# Minibinder substitutions against a Negativicutes phage tail assembly protein

The target was a phage tail assembly protein from Negativicutes, or possibly one domain of it.

Target sequence: MKEKENELVNAEIVDQENILHLTTPLPNGQTEIYFDFAKLNGYALLACMSQAKKKDKLMTVPALSMEYQAMVAAAAAKMKYDDILNLSGPDFMAACLKAQNFLLPKEP

Starting binder sequence: SPPTEADGWIAELYALFRLYQQFRNPQILKNLRRAMNLFEREYPDDPDAMAQLARLRREVAEAAAQ

All structures and effects on binding described here were computed, and none was measured.

## R34M

R34, in binder helix 2, hydrogen-bonded to the backbone of target N101, L104 and P105 and to the N101 side chain. It also lay against target L104 and E107, near the like charge of K106. With methionine here, the binder was far less likely to bind, by the model, and R34 was kept. The variant could not be placed reliably on the target. Methionine cannot reproduce arginine's hydrogen bonds, which probably outweighed any repulsion from K106.

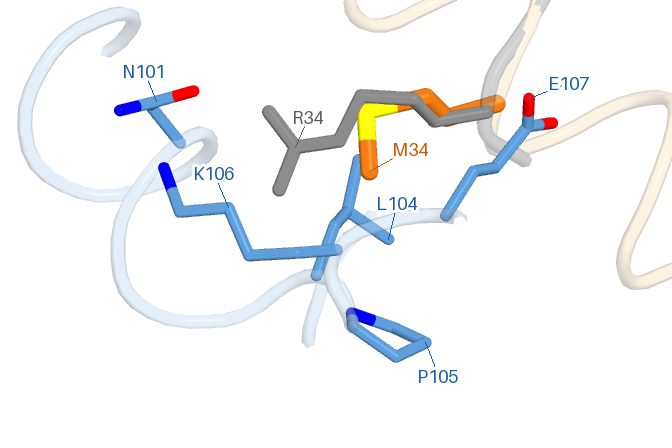
R34M beside target N101, L104, P105, K106 and E107, with the old side chain in gray, the new one in orange and target residues in blue. Each close-up shows one of several predicted models, with close polar atoms joined by dashes; the text goes by what most predictions agree on, which may be fewer bonds.

## W9F

W9, in binder helix 1, rested against target V61. The model made the phenylalanine variant far more likely to bind, and it became the parent sequence. F9 touched target L64 as well as V61, suggesting that the smaller ring fitted these two aliphatic side chains better than the indole did.

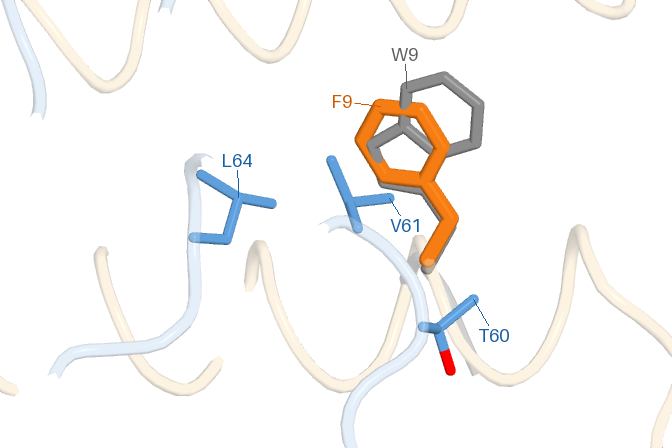
W9F with target T60, V61 and L64.

## G8K

G8, in binder helix 1, only grazed target T60. Lysine left the modelled likelihood of binding about the same and was not adopted. K8 lay against T60, while binder E12 lost its contact with T60 and its hydrogen bonds to the target backbone at T60 and V61. The gain and losses may have cancelled.

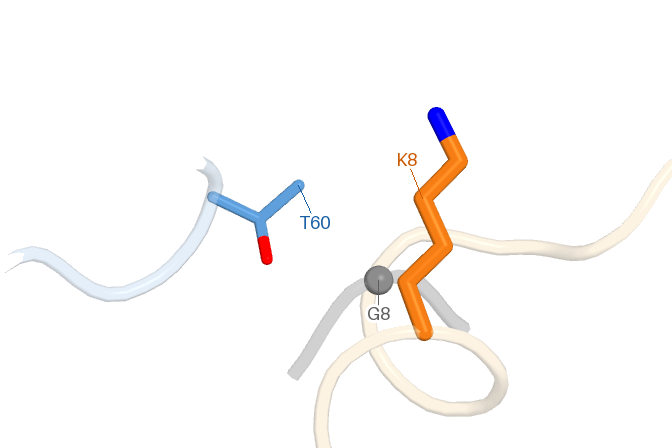
G8K with target T60.

## L16Y

L16, in binder helix 1, contacted target Q100. Tyrosine made binding far less likely in the model, so leucine stayed. Y16 touched target L64 and Q100 and hydrogen-bonded to Q100, while binder E12 lost contact with L64. The added contacts do not explain the drop, although the large polar ring may have crowded the site.

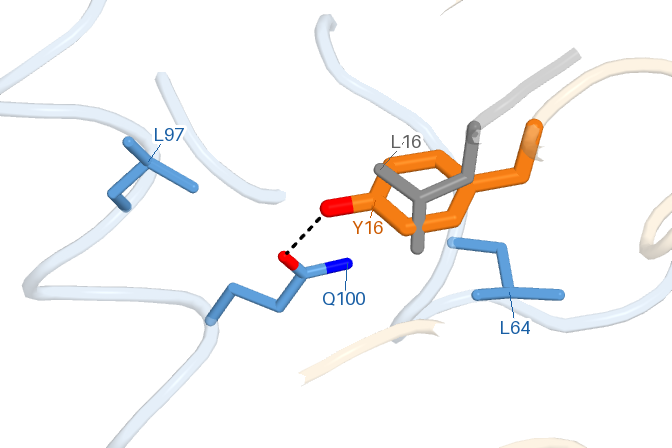
L16Y with target L64, L97 and Q100.

## L19M

L19, in binder helix 1, made only marginal contact with target M66 and M93. The methionine variant was predicted to be about as likely to bind as the parent sequence and was set aside. M19 settled against M93, but binder L13 lost target L64 and binder Q27 lost target L97, so packing seems merely to have been redistributed.

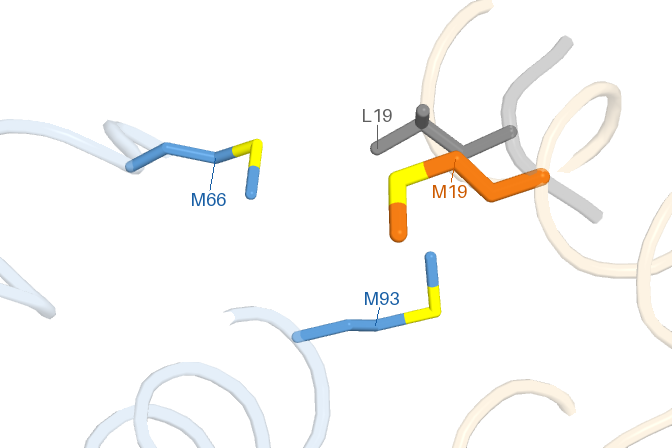
L19M with target M66 and M93.

## Q27W

Q27, in binder helix 2, leaned on target L97. By the model, tryptophan made binding neither more nor less likely, and the parent sequence stood. W27 left L97 for target Q16, E17 and N101. The position apparently had room for a large ring but drew no net benefit from it.

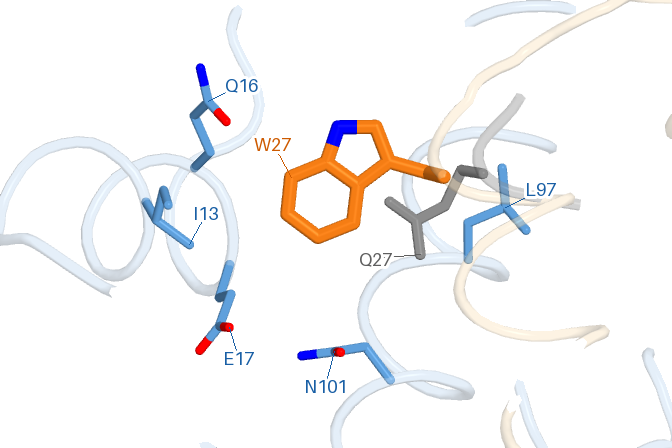
Q27W with target I13, Q16, E17, L97 and N101.

## E12V

E12, in binder helix 1, hydrogen-bonded to the backbone of target T60 and V61 and touched both residues and L64. The valine variant was far less likely to bind, by the model, and was dropped. V12 retained only L64, which gained a contact with binder A35 and lost one with binder L13. Losing the hold on the target's T60–V61 loop probably contributed. G8K had lost the same hydrogen bonds without penalty, but its lysine supplied another contact with that loop.

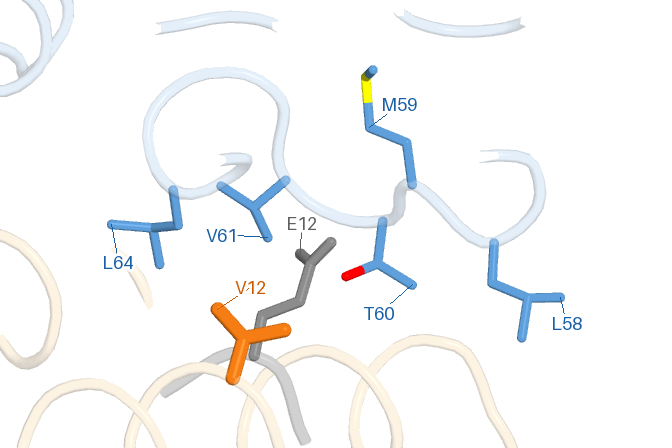
E12V with target L58, M59, T60, V61 and L64.

## E12D

This substitution shortened the same binder glutamate, which spanned target T60, V61 and L64, while keeping its charge. The predicted chance of binding was essentially unchanged, and E12 remained. D12 hydrogen-bonded to T60 and touched L64. Set beside valine, this suggested that a polar link to the loop was useful in this parent sequence and that either acid could provide it.

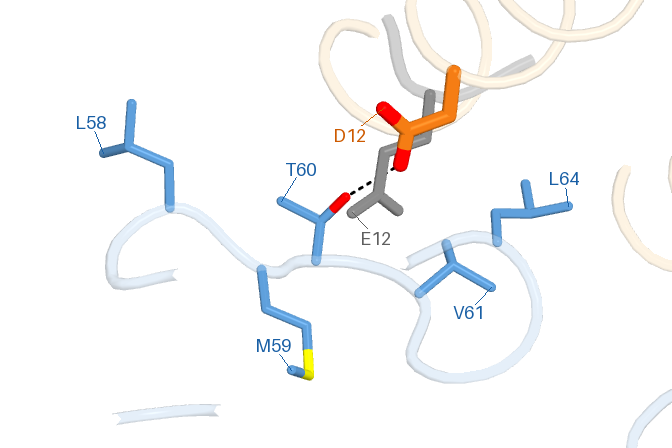
E12D with target L58, M59, T60, V61 and L64.

## R55E

R55, in binder helix 3, had no consistent contact with the target. Reversing its charge left the binder about equally likely to bind in the model, and the substitution was not carried forward. E55 did not engage the target either, so the position was probably too remote for its charge to matter.

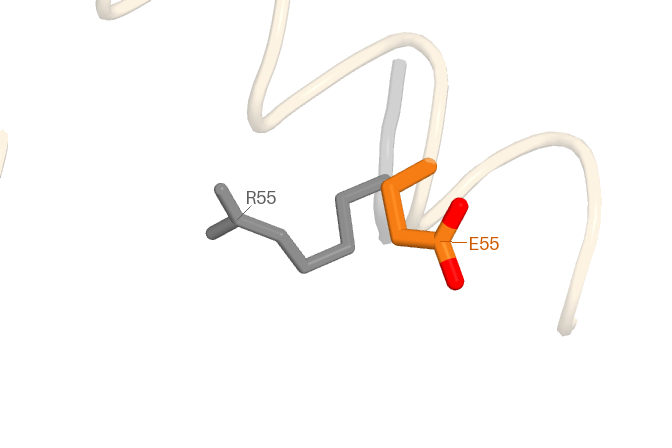
R55E, with no target residue close enough to be drawn.

## E42V

E42, in binder helix 2, also lacked any lasting contact with the target. With valine, the design was more likely to bind, by the model, and the parent sequence became W9F+E42V. V42 formed no stable target contact, so the contacts do not explain the gain. An effect on the binder's own packing or charge is possible.

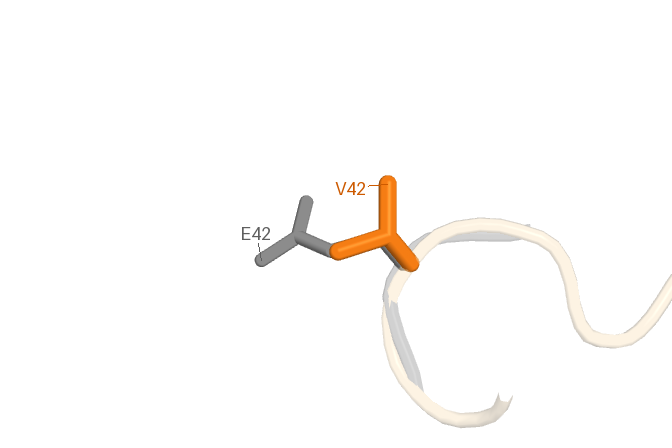
E42V, with no target residue near enough to show.

## F9W

Binder F9, which touched target V61 and L64, was returned to tryptophan with V42 now present. Binding became far less likely according to the model, and F9 was retained. W9 again reached only V61. This mirrored the earlier comparison and supported the idea that the ring at position 9 should meet both target residues.

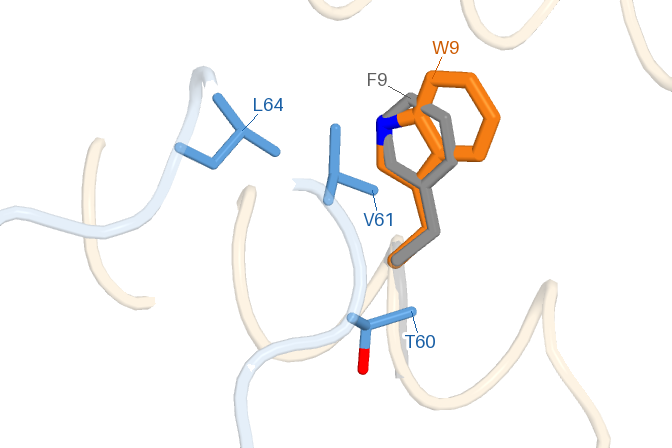
F9W with target T60, V61 and L64.

## L16K

In this parent sequence, binder L16 only brushed target L64 and Q100. The model judged the lysine variant far less likely to bind, and it was discarded. K16 touched L64 and hydrogen-bonded to its backbone, and binder R34 gained packing against target N101. As with tyrosine, a new hydrogen bond accompanied a large loss. Partly burying a polar or charged group here may cost more than the bond returns.

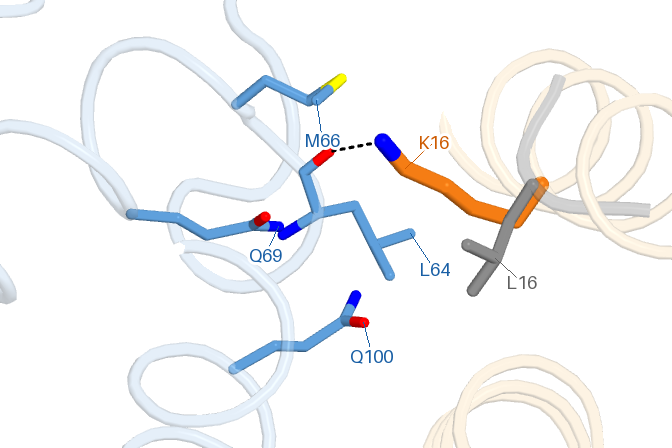
L16K with target L64, M66, Q69 and Q100.

## F23L

F23, in binder helix 1, sat against target M93. Leucine left the binder less likely to bind, by the model, so F23 stayed. L23 had no persistent target contact. Aromatic rings pair well with methionine, and the shorter leucine probably could not reach it.

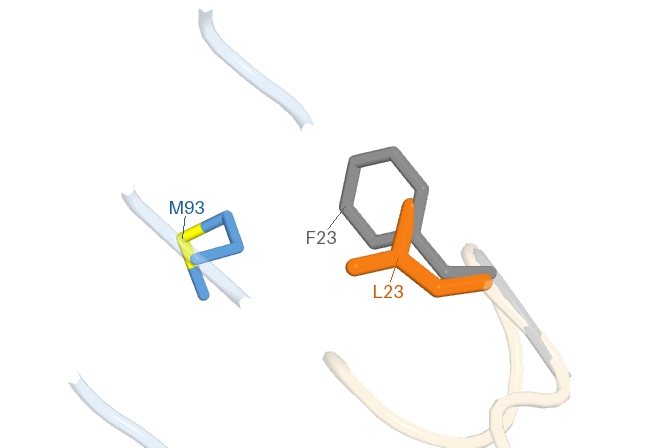
F23L with target M93.

## L38W

L38, in binder helix 2, contacted target P105. The tryptophan variant was predicted to be more likely to bind, and the parent sequence became W9F+L38W+E42V. W38 touched target V61, A63, L104 and P105, and binder R41 picked up target P108. The broad indole bridged two separate stretches of the target chain. That apparently more than compensated for binder E12 losing its T60 contact and its hydrogen bonds to the target's T60–V61 backbone.

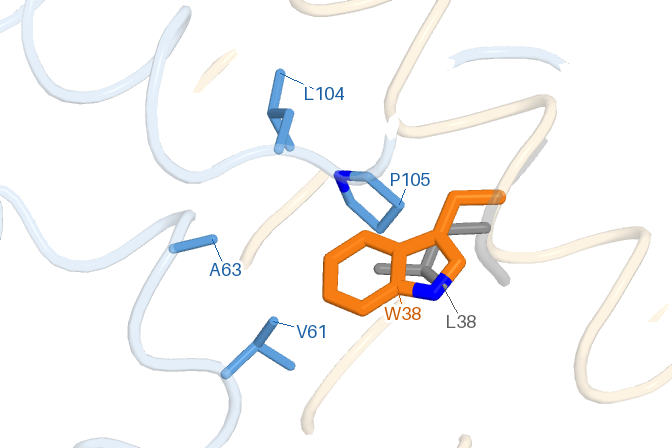
L38W with target V61, A63, L104 and P105.

## F9L

Binder F9 still lay against target V61 and L64 when it was replaced by leucine. The modelled likelihood of binding fell sharply, and phenylalanine was kept. L9 touched only V61, and binder W38 lost target A63, although binder E12 gained contact with V61. Both the larger tryptophan and the smaller leucine had missed L64, so shape seemed to matter more than hydrophobicity alone.

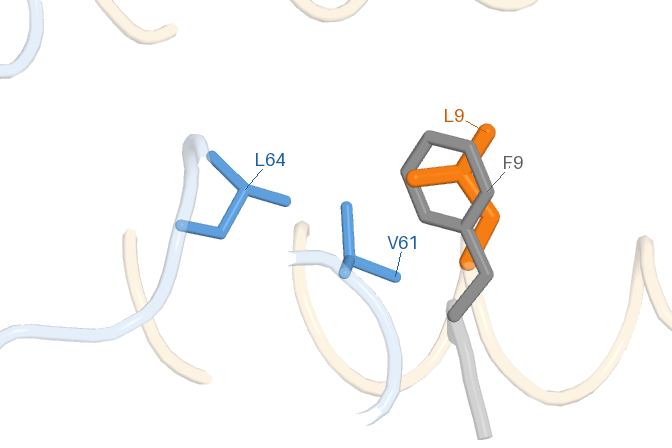
F9L with target V61 and L64.

## R41W

R41, in binder helix 2, rested on target P108. By the model, tryptophan here made the design less likely to bind, and it was not adopted. W41 found no regular partner on the target. Binder E12 regained contact with target V61 and its hydrogen bonds to the T60–V61 backbone, which apparently did not offset the loss of P108. A flexible, positive side chain may suit this end of the target, which carries the acidic E107.

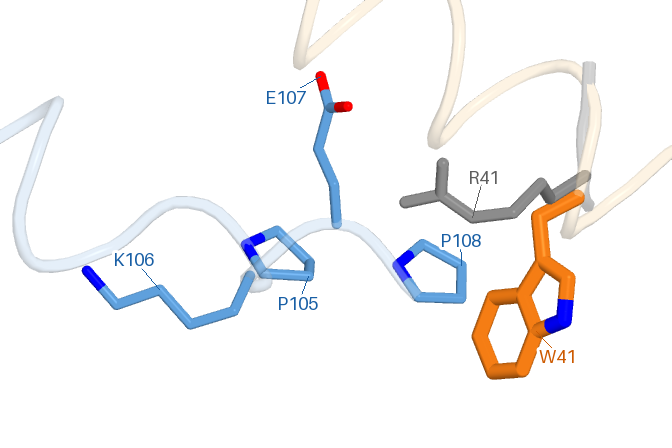
R41W with target P105, K106, E107 and P108.

## Q27S

Binder Q27, in contact with target L97, was shortened to serine. The variant was about as likely to bind as the parent sequence in the model, and Q27 remained. S27 scarcely reached L97, while binder E12 recovered its contact with target T60 and its hydrogen bonds to the T60–V61 backbone. With both serine and tryptophan tolerated, position 27 probably contributed little.

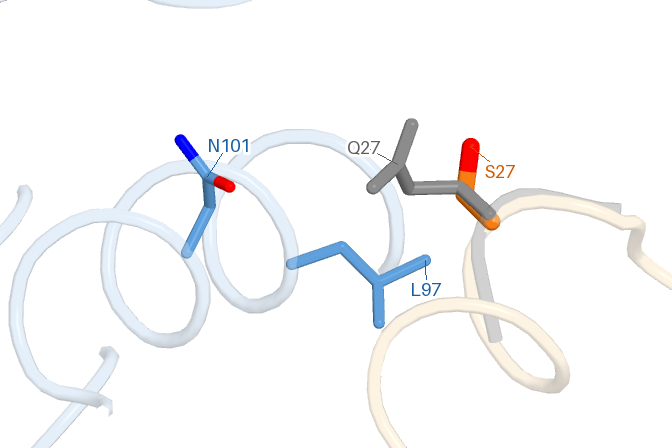
Q27S with target L97 and N101.

## E12V with W38 present

In the parent sequence containing W38, binder E12 touched only target L64. This time valine made no appreciable difference to how likely the design was to bind, by the model, and it was not carried forward. V12 kept the L64 contact, and binder A35 also reached L64. The substitution was probably harmless now because E12 no longer held the target loop, where W38 had added its own contact with V61.

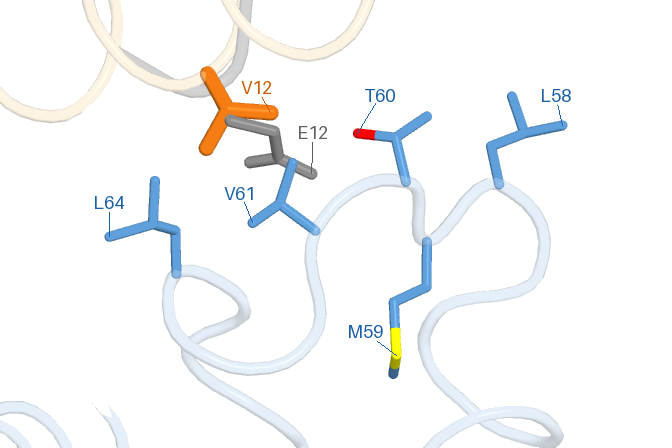
E12V in the W38 background, with target L58, M59, T60, V61 and L64.

## W9F+L38W+E42V

The best design overall carried these three substitutions. By the model, it was far more likely to bind than the starting binder, and its interface was predicted with confidence.

Final binder sequence: SPPTEADGFIAELYALFRLYQQFRNPQILKNLRRAMNWFERVYPDDPDAMAQLARLRREVAEAAAQ

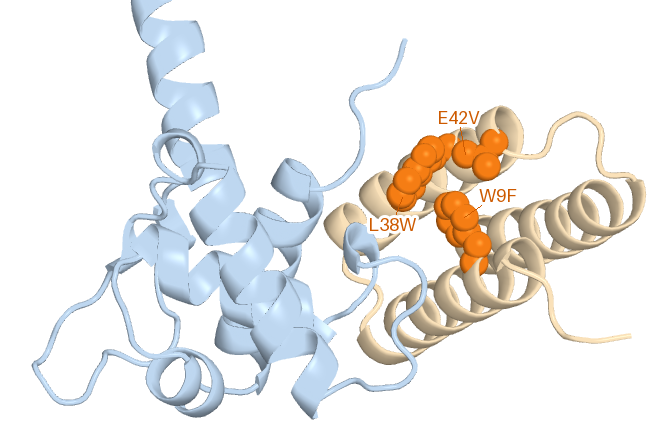
The whole final complex, with the target in pale blue, the binder in pale orange and the side chains changed by W9F+L38W+E42V as orange spheres.

## What the predictions favored

The predictions favored aromatic side chains fitted to the target's hydrophobic surface. These were phenylalanine at binder position 9 against target V61 and L64, tryptophan at 38 bridging target V61 and A63 to L104 and P105, and phenylalanine at 23 against target M93. The main polar anchor appeared to be binder R34, hydrogen-bonded to target N101, L104 and P105. Leucine was preferred at binder position 16, arginine at 41 and, for unexplained reasons, valine at 42. Binder I28 touched target L97, and binder N31 and N37 hydrogen-bonded to target Q100 and E107 respectively, but none of these was varied.

The predictions argued against tryptophan or leucine at binder position 9, tyrosine or lysine at 16, leucine at 23, methionine at 34 and tryptophan at 41. Position 12 favored an acid over valine in the earlier parent sequence but accepted valine once W38 and V42 were present. The substitutions tried at 8, 19, 27 and 55 made little difference, and an extra contact or hydrogen bond was not by itself a sign of better predicted binding.